Engineer: The target is a bacterial STAS domain-containing protein, with this sequence: MDPEEILQITSTSDDQNPGWIQVNLAGKLSSDAAKWFRSEINRLLISGYREIDLDLSSLQYIDSFGLAELVPAYLGACEKKGTLRIINPRRLIRHILVSAHLDDVIEIGPAQEK

The starting minibinder is: MTLLELFDKYHDLAYEKVRKVTDLKEMIKIAEEHFAMFVEEAEKMLKENPDDEEMKEEFFMAQGNALLAVVLHLSNLELKEAKGEPN

Computed backbone of the complex, before any changes:
């Protein structure tokens, strides 16, 4: 199964804030899609983006392999003198991110109420 | 206690043991043993709450994270090597 059938990645930049990009994940950040996710983040960093807001508002599922790729993506941004932060996770997603202790490494915003 | 809070209990116990072991097969055995303990208790909660759809979603999420302790530990070791930190 192609990773694009499991996880949809879209992004939005802002001309008034160059170097910033919001990356929206929809679907499942799972073993079949996790490496593709990291590759897409790296592509954005190579393109010159440094500040990444990873929007998880449409993410419905994450497994341990997906969780494991978030740290390398964060470190990739830090290596380029920027950062990656997580925004708008659903309550269940935010819980599992904290269970994995990712909040000790990556800034994670409050859970959306829905 | 929510079902994911129950998952956290067994995951944290597994992680503390996994990080002290170097053999991958032993790490996996530890994680699987603790996940089995979680499943046993989780199934009782699900049976007692058959209409709780959120609990069912929590259980589905936990199943994808049965080996979280192993994957997290190995990822942290790779992170430390990339930064030049000792294990």
């Amino acid at each position: 199964m192609d990773p694009e059938e499991i996880l949809q990645i879209t992004s939005t930049s802002d001309d008034q804030n160059p170097g910033w990009i919001q990356v929206n994940l929809a679907g499942k950040l799972s073993s079949d899609a996790a490496k593709w996710f990291r590759s897409e983040i790296n592509r954005l960093l190579i393109s010159g983006y440094r500040e990444i807001d990873l929007d998880l508002s449409s993410l419905q599922y994450i497994d341990s392999f997906g969780l494991a790729e978030l740290v390398p993506a964060y470190l990739g941004a830090c290596e380029k003198k920027g950062t990656l932060r997580i925004i708008n996770p659903r309550r269940l997603i935010r819980h599992i991110l904290v269970s994995a202790h990712l909040d000790d490494v990556i800034e994670i915003g409050p859970a959306q109420e829905k | 206690m929510t079902l994911l809070e129950l998952f956290d209990k067994y995951h944290d116990l597994a992680y503390e043991k996994v990080r002290k072991v170097t053999d991958l097969k032993e790490m996996i055995k530890i994680a699987e043993e603790h996940f089995a303990m979680f499943v046993e208790e989780a199934e009782k909660m699900l049976k007692e709450n058959p209409d709780d759809e959120e609990m069912k979603e929590e259980f589905f999420m936990a199943q994808g994270n049965a080996l979280l302790a192993v994957v997290l530990h190995l990822s942290n070791l790779e992170l430390k090597e990339a930064k030049g930190e000792p294990n």

Analyst: Every structure and outcome here is a computed prediction, with no measured affinity behind it.

Engineer: Is mutating E to D at position 54, E to R at 58 and L to A at 72 likely to make the binder stickier?

Analyst: No, likely far less sticky. Originally, the binder's E54 and E58 form salt bridges with target R91, and its L72 touches target A100. Shortening one acid, reversing the other's charge and trimming the leucine could each hurt, but the candidate has no reliable placement to examine. The starting design remains the template.

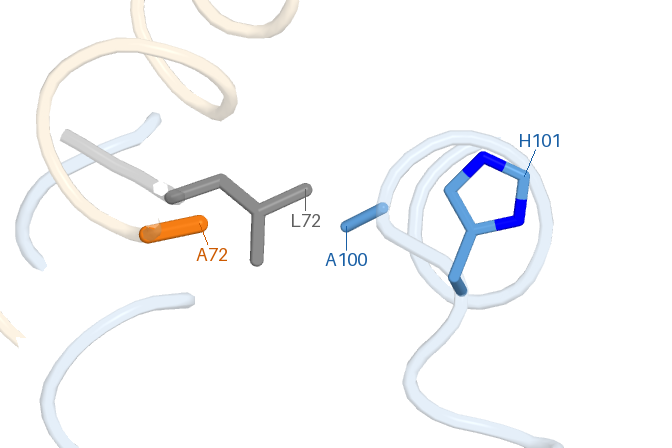
L to A at position 72, overlaid on the earlier pose near target A100 and H101, with the old side chain gray, the new one orange and target residues blue. The close-ups each come from a single predicted structure, whose polar contacts are dashed; a bond that most other predictions lack is treated as absent in the text.

Engineer: Is the candidate with S to N at position 75 a tighter or a looser binder than the template?

Analyst: Tighter, by prediction. On the binder's third helix, S75 only grazes target A68, whereas the longer asparagine rests against target V71. Binder E78 also gains target L75, and binder N65 adds a hydrogen bond to target S64. Improved fit seems to outweigh the losses, which include binder E57's salt bridge to target R90. This becomes the template.

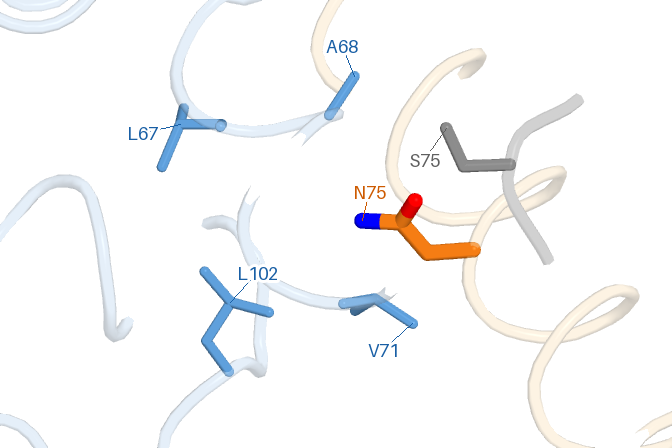
S to N at position 75, with target L67, A68, V71 and L102.

Engineer: Does E to Q at position 58, with M to R at 61 and G to F at 64, give a stronger binder?

Analyst: No, it is predicted to be far weaker, with no dependable pose. In the template, binder E58 touches target L92, M61 nestles among target Y61, I62, I93 and I96, and G64 forms a backbone hydrogen bond with target S64. Charge in that greasy patch, or a ring where the backbones meet, could be responsible.

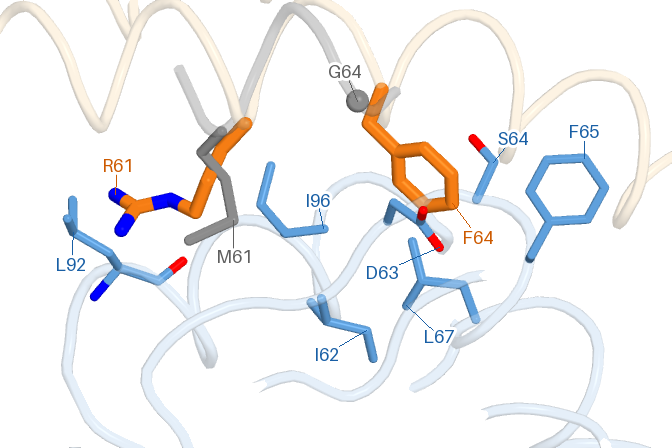
M to R at position 61 and G to F at 64, overlaid on the earlier pose near target I62, S64 and I96.

Engineer: Would F to A at position 7, G to I at 64 and N to K at 65 make it stickier?

Analyst: No, likely much less sticky, and its position is unresolved. The template's F7 only brushes target I96, but its N65 hydrogen-bonds to the backbone of target I62 and S64. Lysine may not reproduce those bonds, and isoleucine may crowd the close approach that glycine allows.

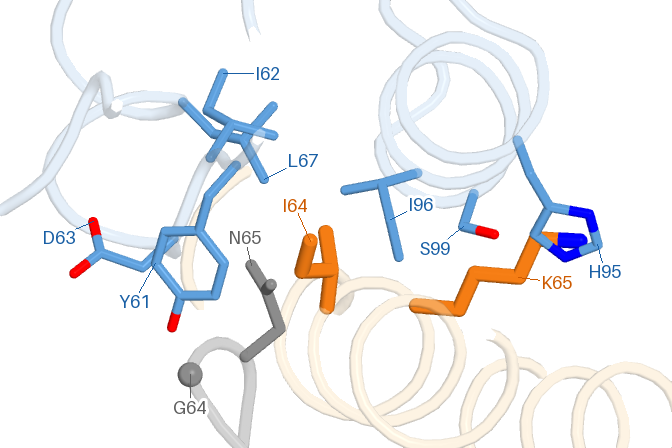
N to K at position 65 and G to I at 64, overlaid on the earlier pose near target I62, D63 and I96.

Engineer: Tighter or looser with L to V at position 4?

Analyst: Looser, in the prediction. On the binder's first helix, leucine lies against target H95. Valine keeps that contact and adds target L92, but binder H11 stops leaning on target S99. Valine's poorer fit to helices might contribute, as the contacts alone don't settle it. L4 stays.

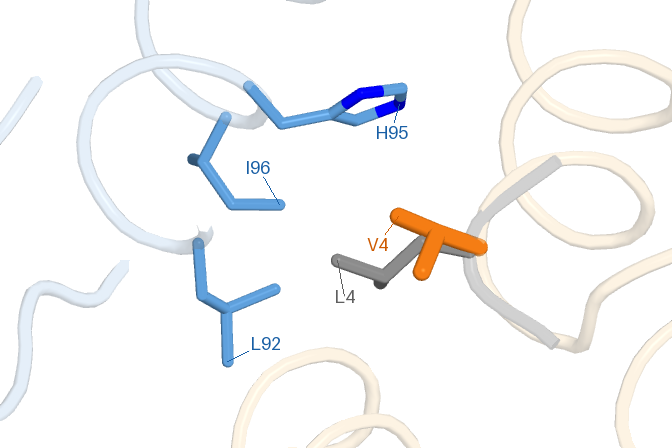
L to V at position 4, with target L92, H95 and I96.

Engineer: Is the candidate with F to Y at position 60, M to R at 61 and A to I at 82 stronger?

Analyst: No, it is expected to be far weaker, and it finds no convincing pose. The template's F60 meets target Y61 and its A82 meets target L75. Arginine again replaces the methionine in the hydrophobic patch, making it a suspect, though it never appears alone.

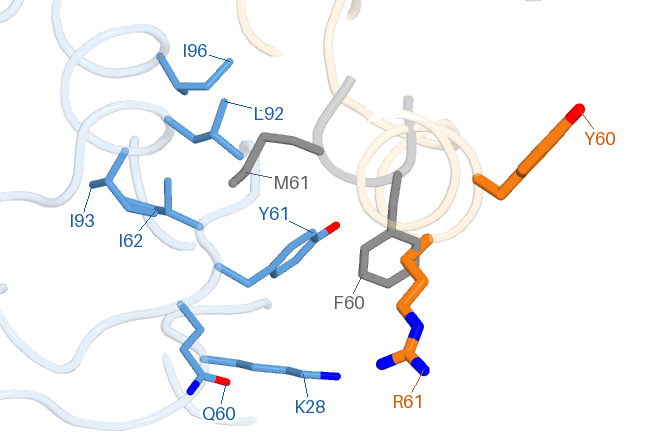
M to R at position 61 and F to Y at 60, overlaid on the earlier pose near target Y61, I62 and I93.

Engineer: Are E to N at position 54, E to Q at 57 and N to S at 65 likely to add stickiness?

Analyst: No, they likely reduce it greatly. Neutral N54 loses the salt bridge to target R91, while binder position 57 stays marginal beside target L92. Serine at 65, probably too short, loses the hydrogen bonds to target I62 and S64, and binder M61 also leaves I62. These losses may add up.

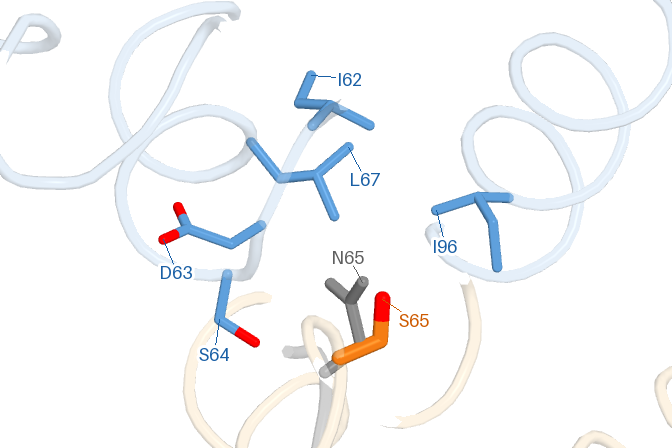
N to S at position 65, with target I62, D63, S64, L67 and I96.

Engineer: Does F to R at position 60 tighten or loosen binding?

Analyst: Neither; predicted affinity roughly matches the template. Phenylalanine rests on target Y61 and arginine hardly reaches it, while binder E57 gains target L92. The ring contact seems dispensable, but the template is unchanged.

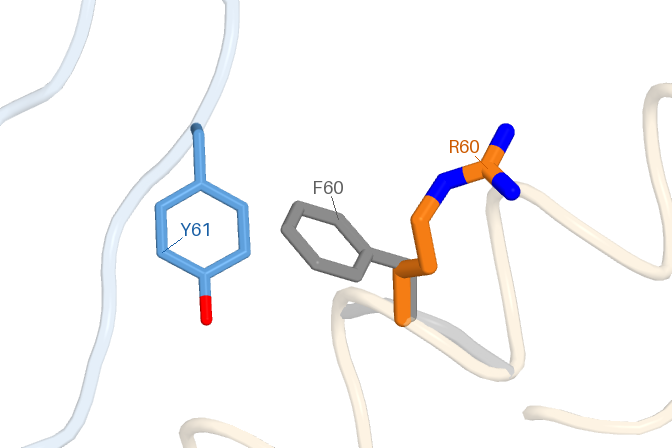
F to R at position 60, beside target Y61.

Engineer: Do K to E at position 17, L to E at 72 and E to M at 78 make a stronger binder?

Analyst: Yes, stronger in the model. Binder L72 touches target H101, whereas glutamate hydrogen-bonds to it and also reaches target A100. Methionine at 78 keeps target L75 and adds P72, a nonpolar surface that plausibly suits it better than an acid. Position 17 makes no lasting target contact either way. The credit can't be divided, and all three enter the template.

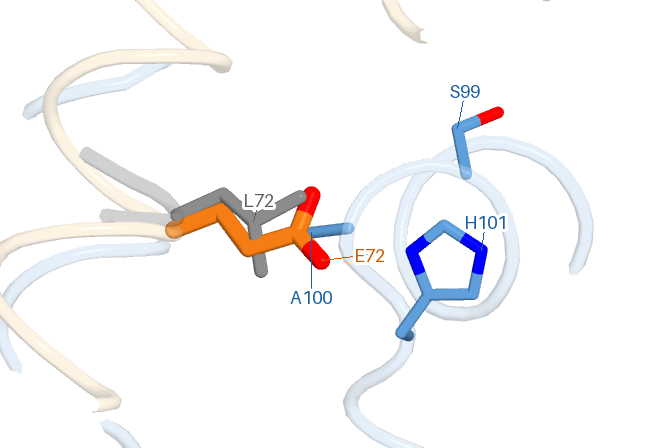
L to E at position 72, with target S99, A100 and H101.

Engineer: Would E to R at position 58, M to I at 61 and L to I at 79 make it stickier?

Analyst: No, likely about unchanged. Binder R58 sits near the like-charged target R91, and E54 loses its salt bridge there. Binder I61 trades target I62 and I93 for L92, keeping Y61 and I96, while I79 keeps target V71 and V105 but drops L75. Retaining hydrophobic side chains may be enough here. The template stays.

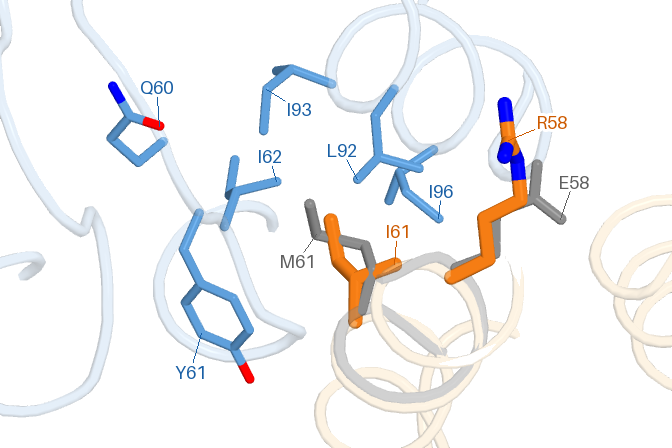
M to I at position 61 and E to R at 58, with target Y61, L92 and I96 among the neighbors.

Engineer: Is the candidate with D to L at position 8, N to H at 65 and N to I at 87 tighter or looser?

Analyst: Much looser, as modelled. Binder D8 hydrogen-bonds to target H95 and S99, whereas leucine merely touches S99. Histidine at 65 preserves the bonds to the target backbone but not the additional one to S64, and binder position 87 stays off the interface. Losing the aspartate's bonds is a plausible cause, though histidine's bulk may matter too.

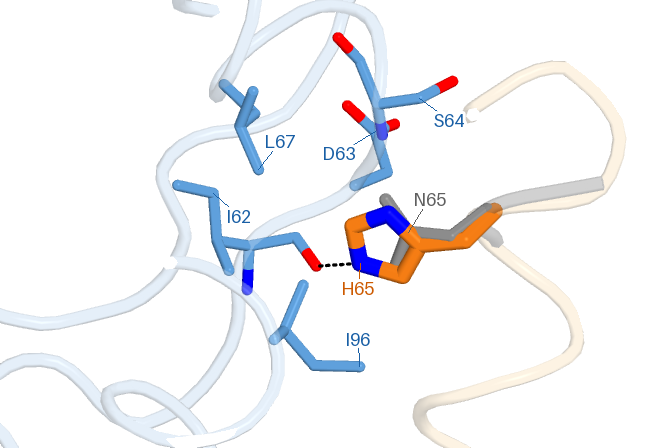
N to H at position 65, with target I62, D63, S64, L67 and I96.

Engineer: Does F to H at position 60 strengthen binding?

Analyst: No, it is predicted to bind about as well. Either ring rests against target Y61, again suggesting a tolerant position. F60 stays.

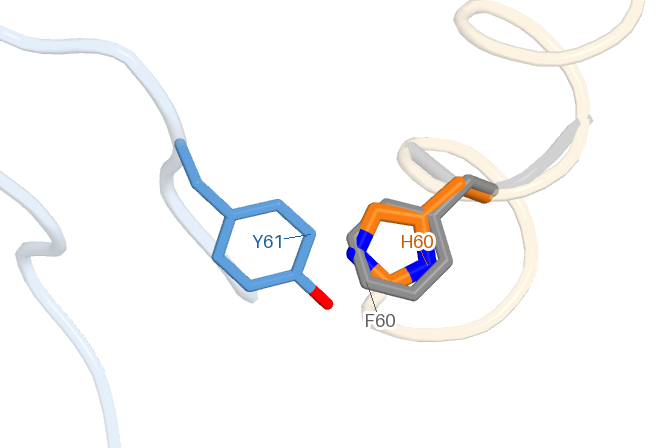
F to H at position 60, beside target Y61.

Engineer: Is N to Y at position 87 likely to make it stickier?

Analyst: No, likely much the same. Neither residue at the binder's tail keeps hold of the target, so the template retains asparagine.

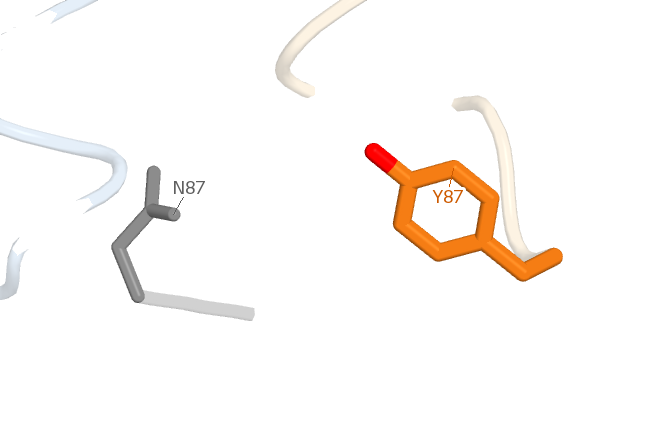
N to Y at position 87, with the old binder overlaid on the new pose and no target residue close enough to draw.

Engineer: Tighter or looser with D to E at position 8, E to K at 54 and L to W at 67?

Analyst: Far looser, by prediction, with no trustworthy pose. Lengthening binder D8 could misalign its bonds to target H95 and S99, and lysine at 54 could repel target R91. Tryptophan adds bulk where leucine only skims target S64. Their effects can't be separated.

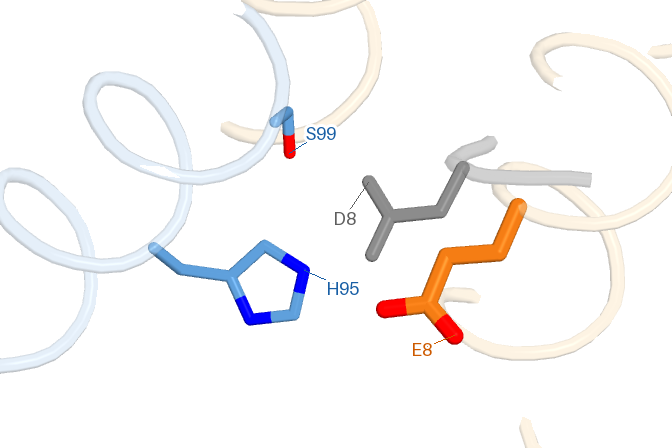
D to E at position 8, overlaid on the earlier pose near target H95 and S99.

Engineer: Is the candidate with L to F at position 67 stronger?

Analyst: No, its expected binding is about equal. Like leucine, phenylalanine scarcely meets target S64, so the ring seems to add nothing. L67 stays.

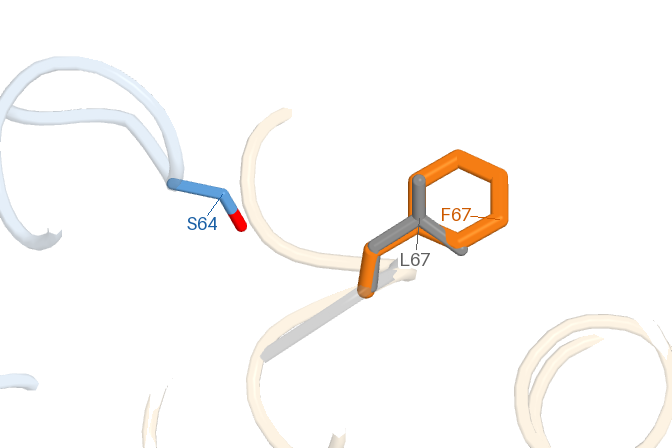
L to F at position 67, beside target S64.

Engineer: Would D to F at position 12 make it stickier?

Analyst: No, likely about unchanged. The binder's aspartate grazes target H101, and phenylalanine only brushes H101 and S99, probably too lightly to matter. D12 stays.

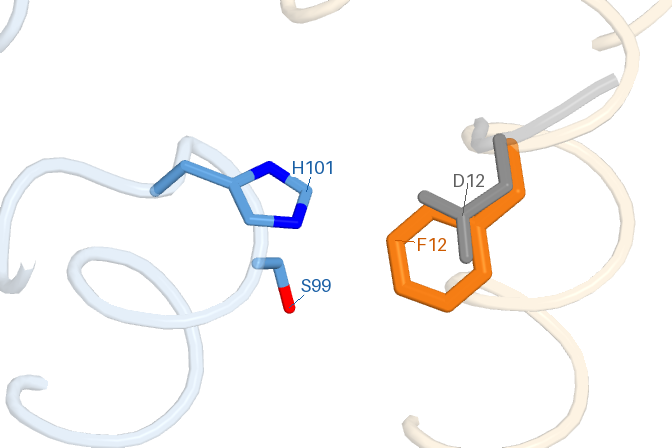
D to F at position 12, with target S99 and H101.

Engineer: Which design is best overall?

Analyst: The template carrying S to N at position 75, K to E at 17, L to E at 72 and E to M at 78. It is predicted to bind far better than the start, with a confidently modelled interface: MTLLELFDKYHDLAYEEVRKVTDLKEMIKIAEEHFAMFVEEAEKMLKENPDDEEMKEEFFMAQGNALLAVVEHLNNLMLKEAKGEPN

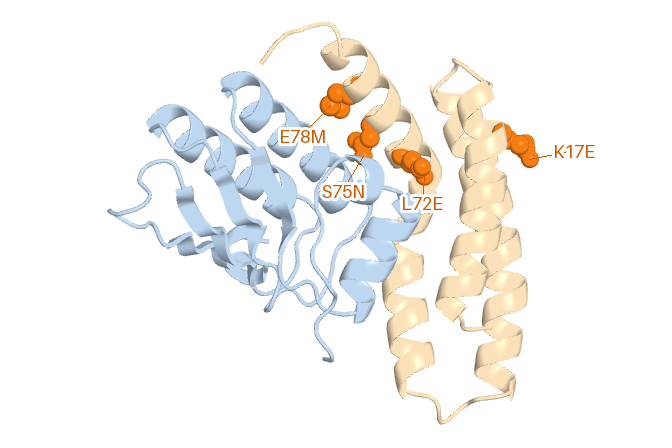
The final complex, with the target pale blue, the binder pale orange and side chains that differ from the start as orange spheres.

Engineer: What does this target want from a binder?

Analyst: The predictions favor a helix with a hydrophobic residue at 61 against target Y61 and I96, beside G64 and N65, which hydrogen-bond to the target backbone at I62 and S64. Further along, they favor N75 against target V71 and, as a set, E72 bonding to target H101 and M78 covering target P72 and L75. On the binder's first helix, they favor leucine over valine at 4, and D8 bonding to target H95 and S99. Binder E54 complements target R91, although that bridge can be lost without a predicted cost.

They argue against arginine at binder position 61, bulk at 64 and replacing D8, E54 or N65, with the caveat that these changes only appear in combinations. Binder positions 12, 60, 67 and 87 tolerate the single mutations tried but offer no predicted gain.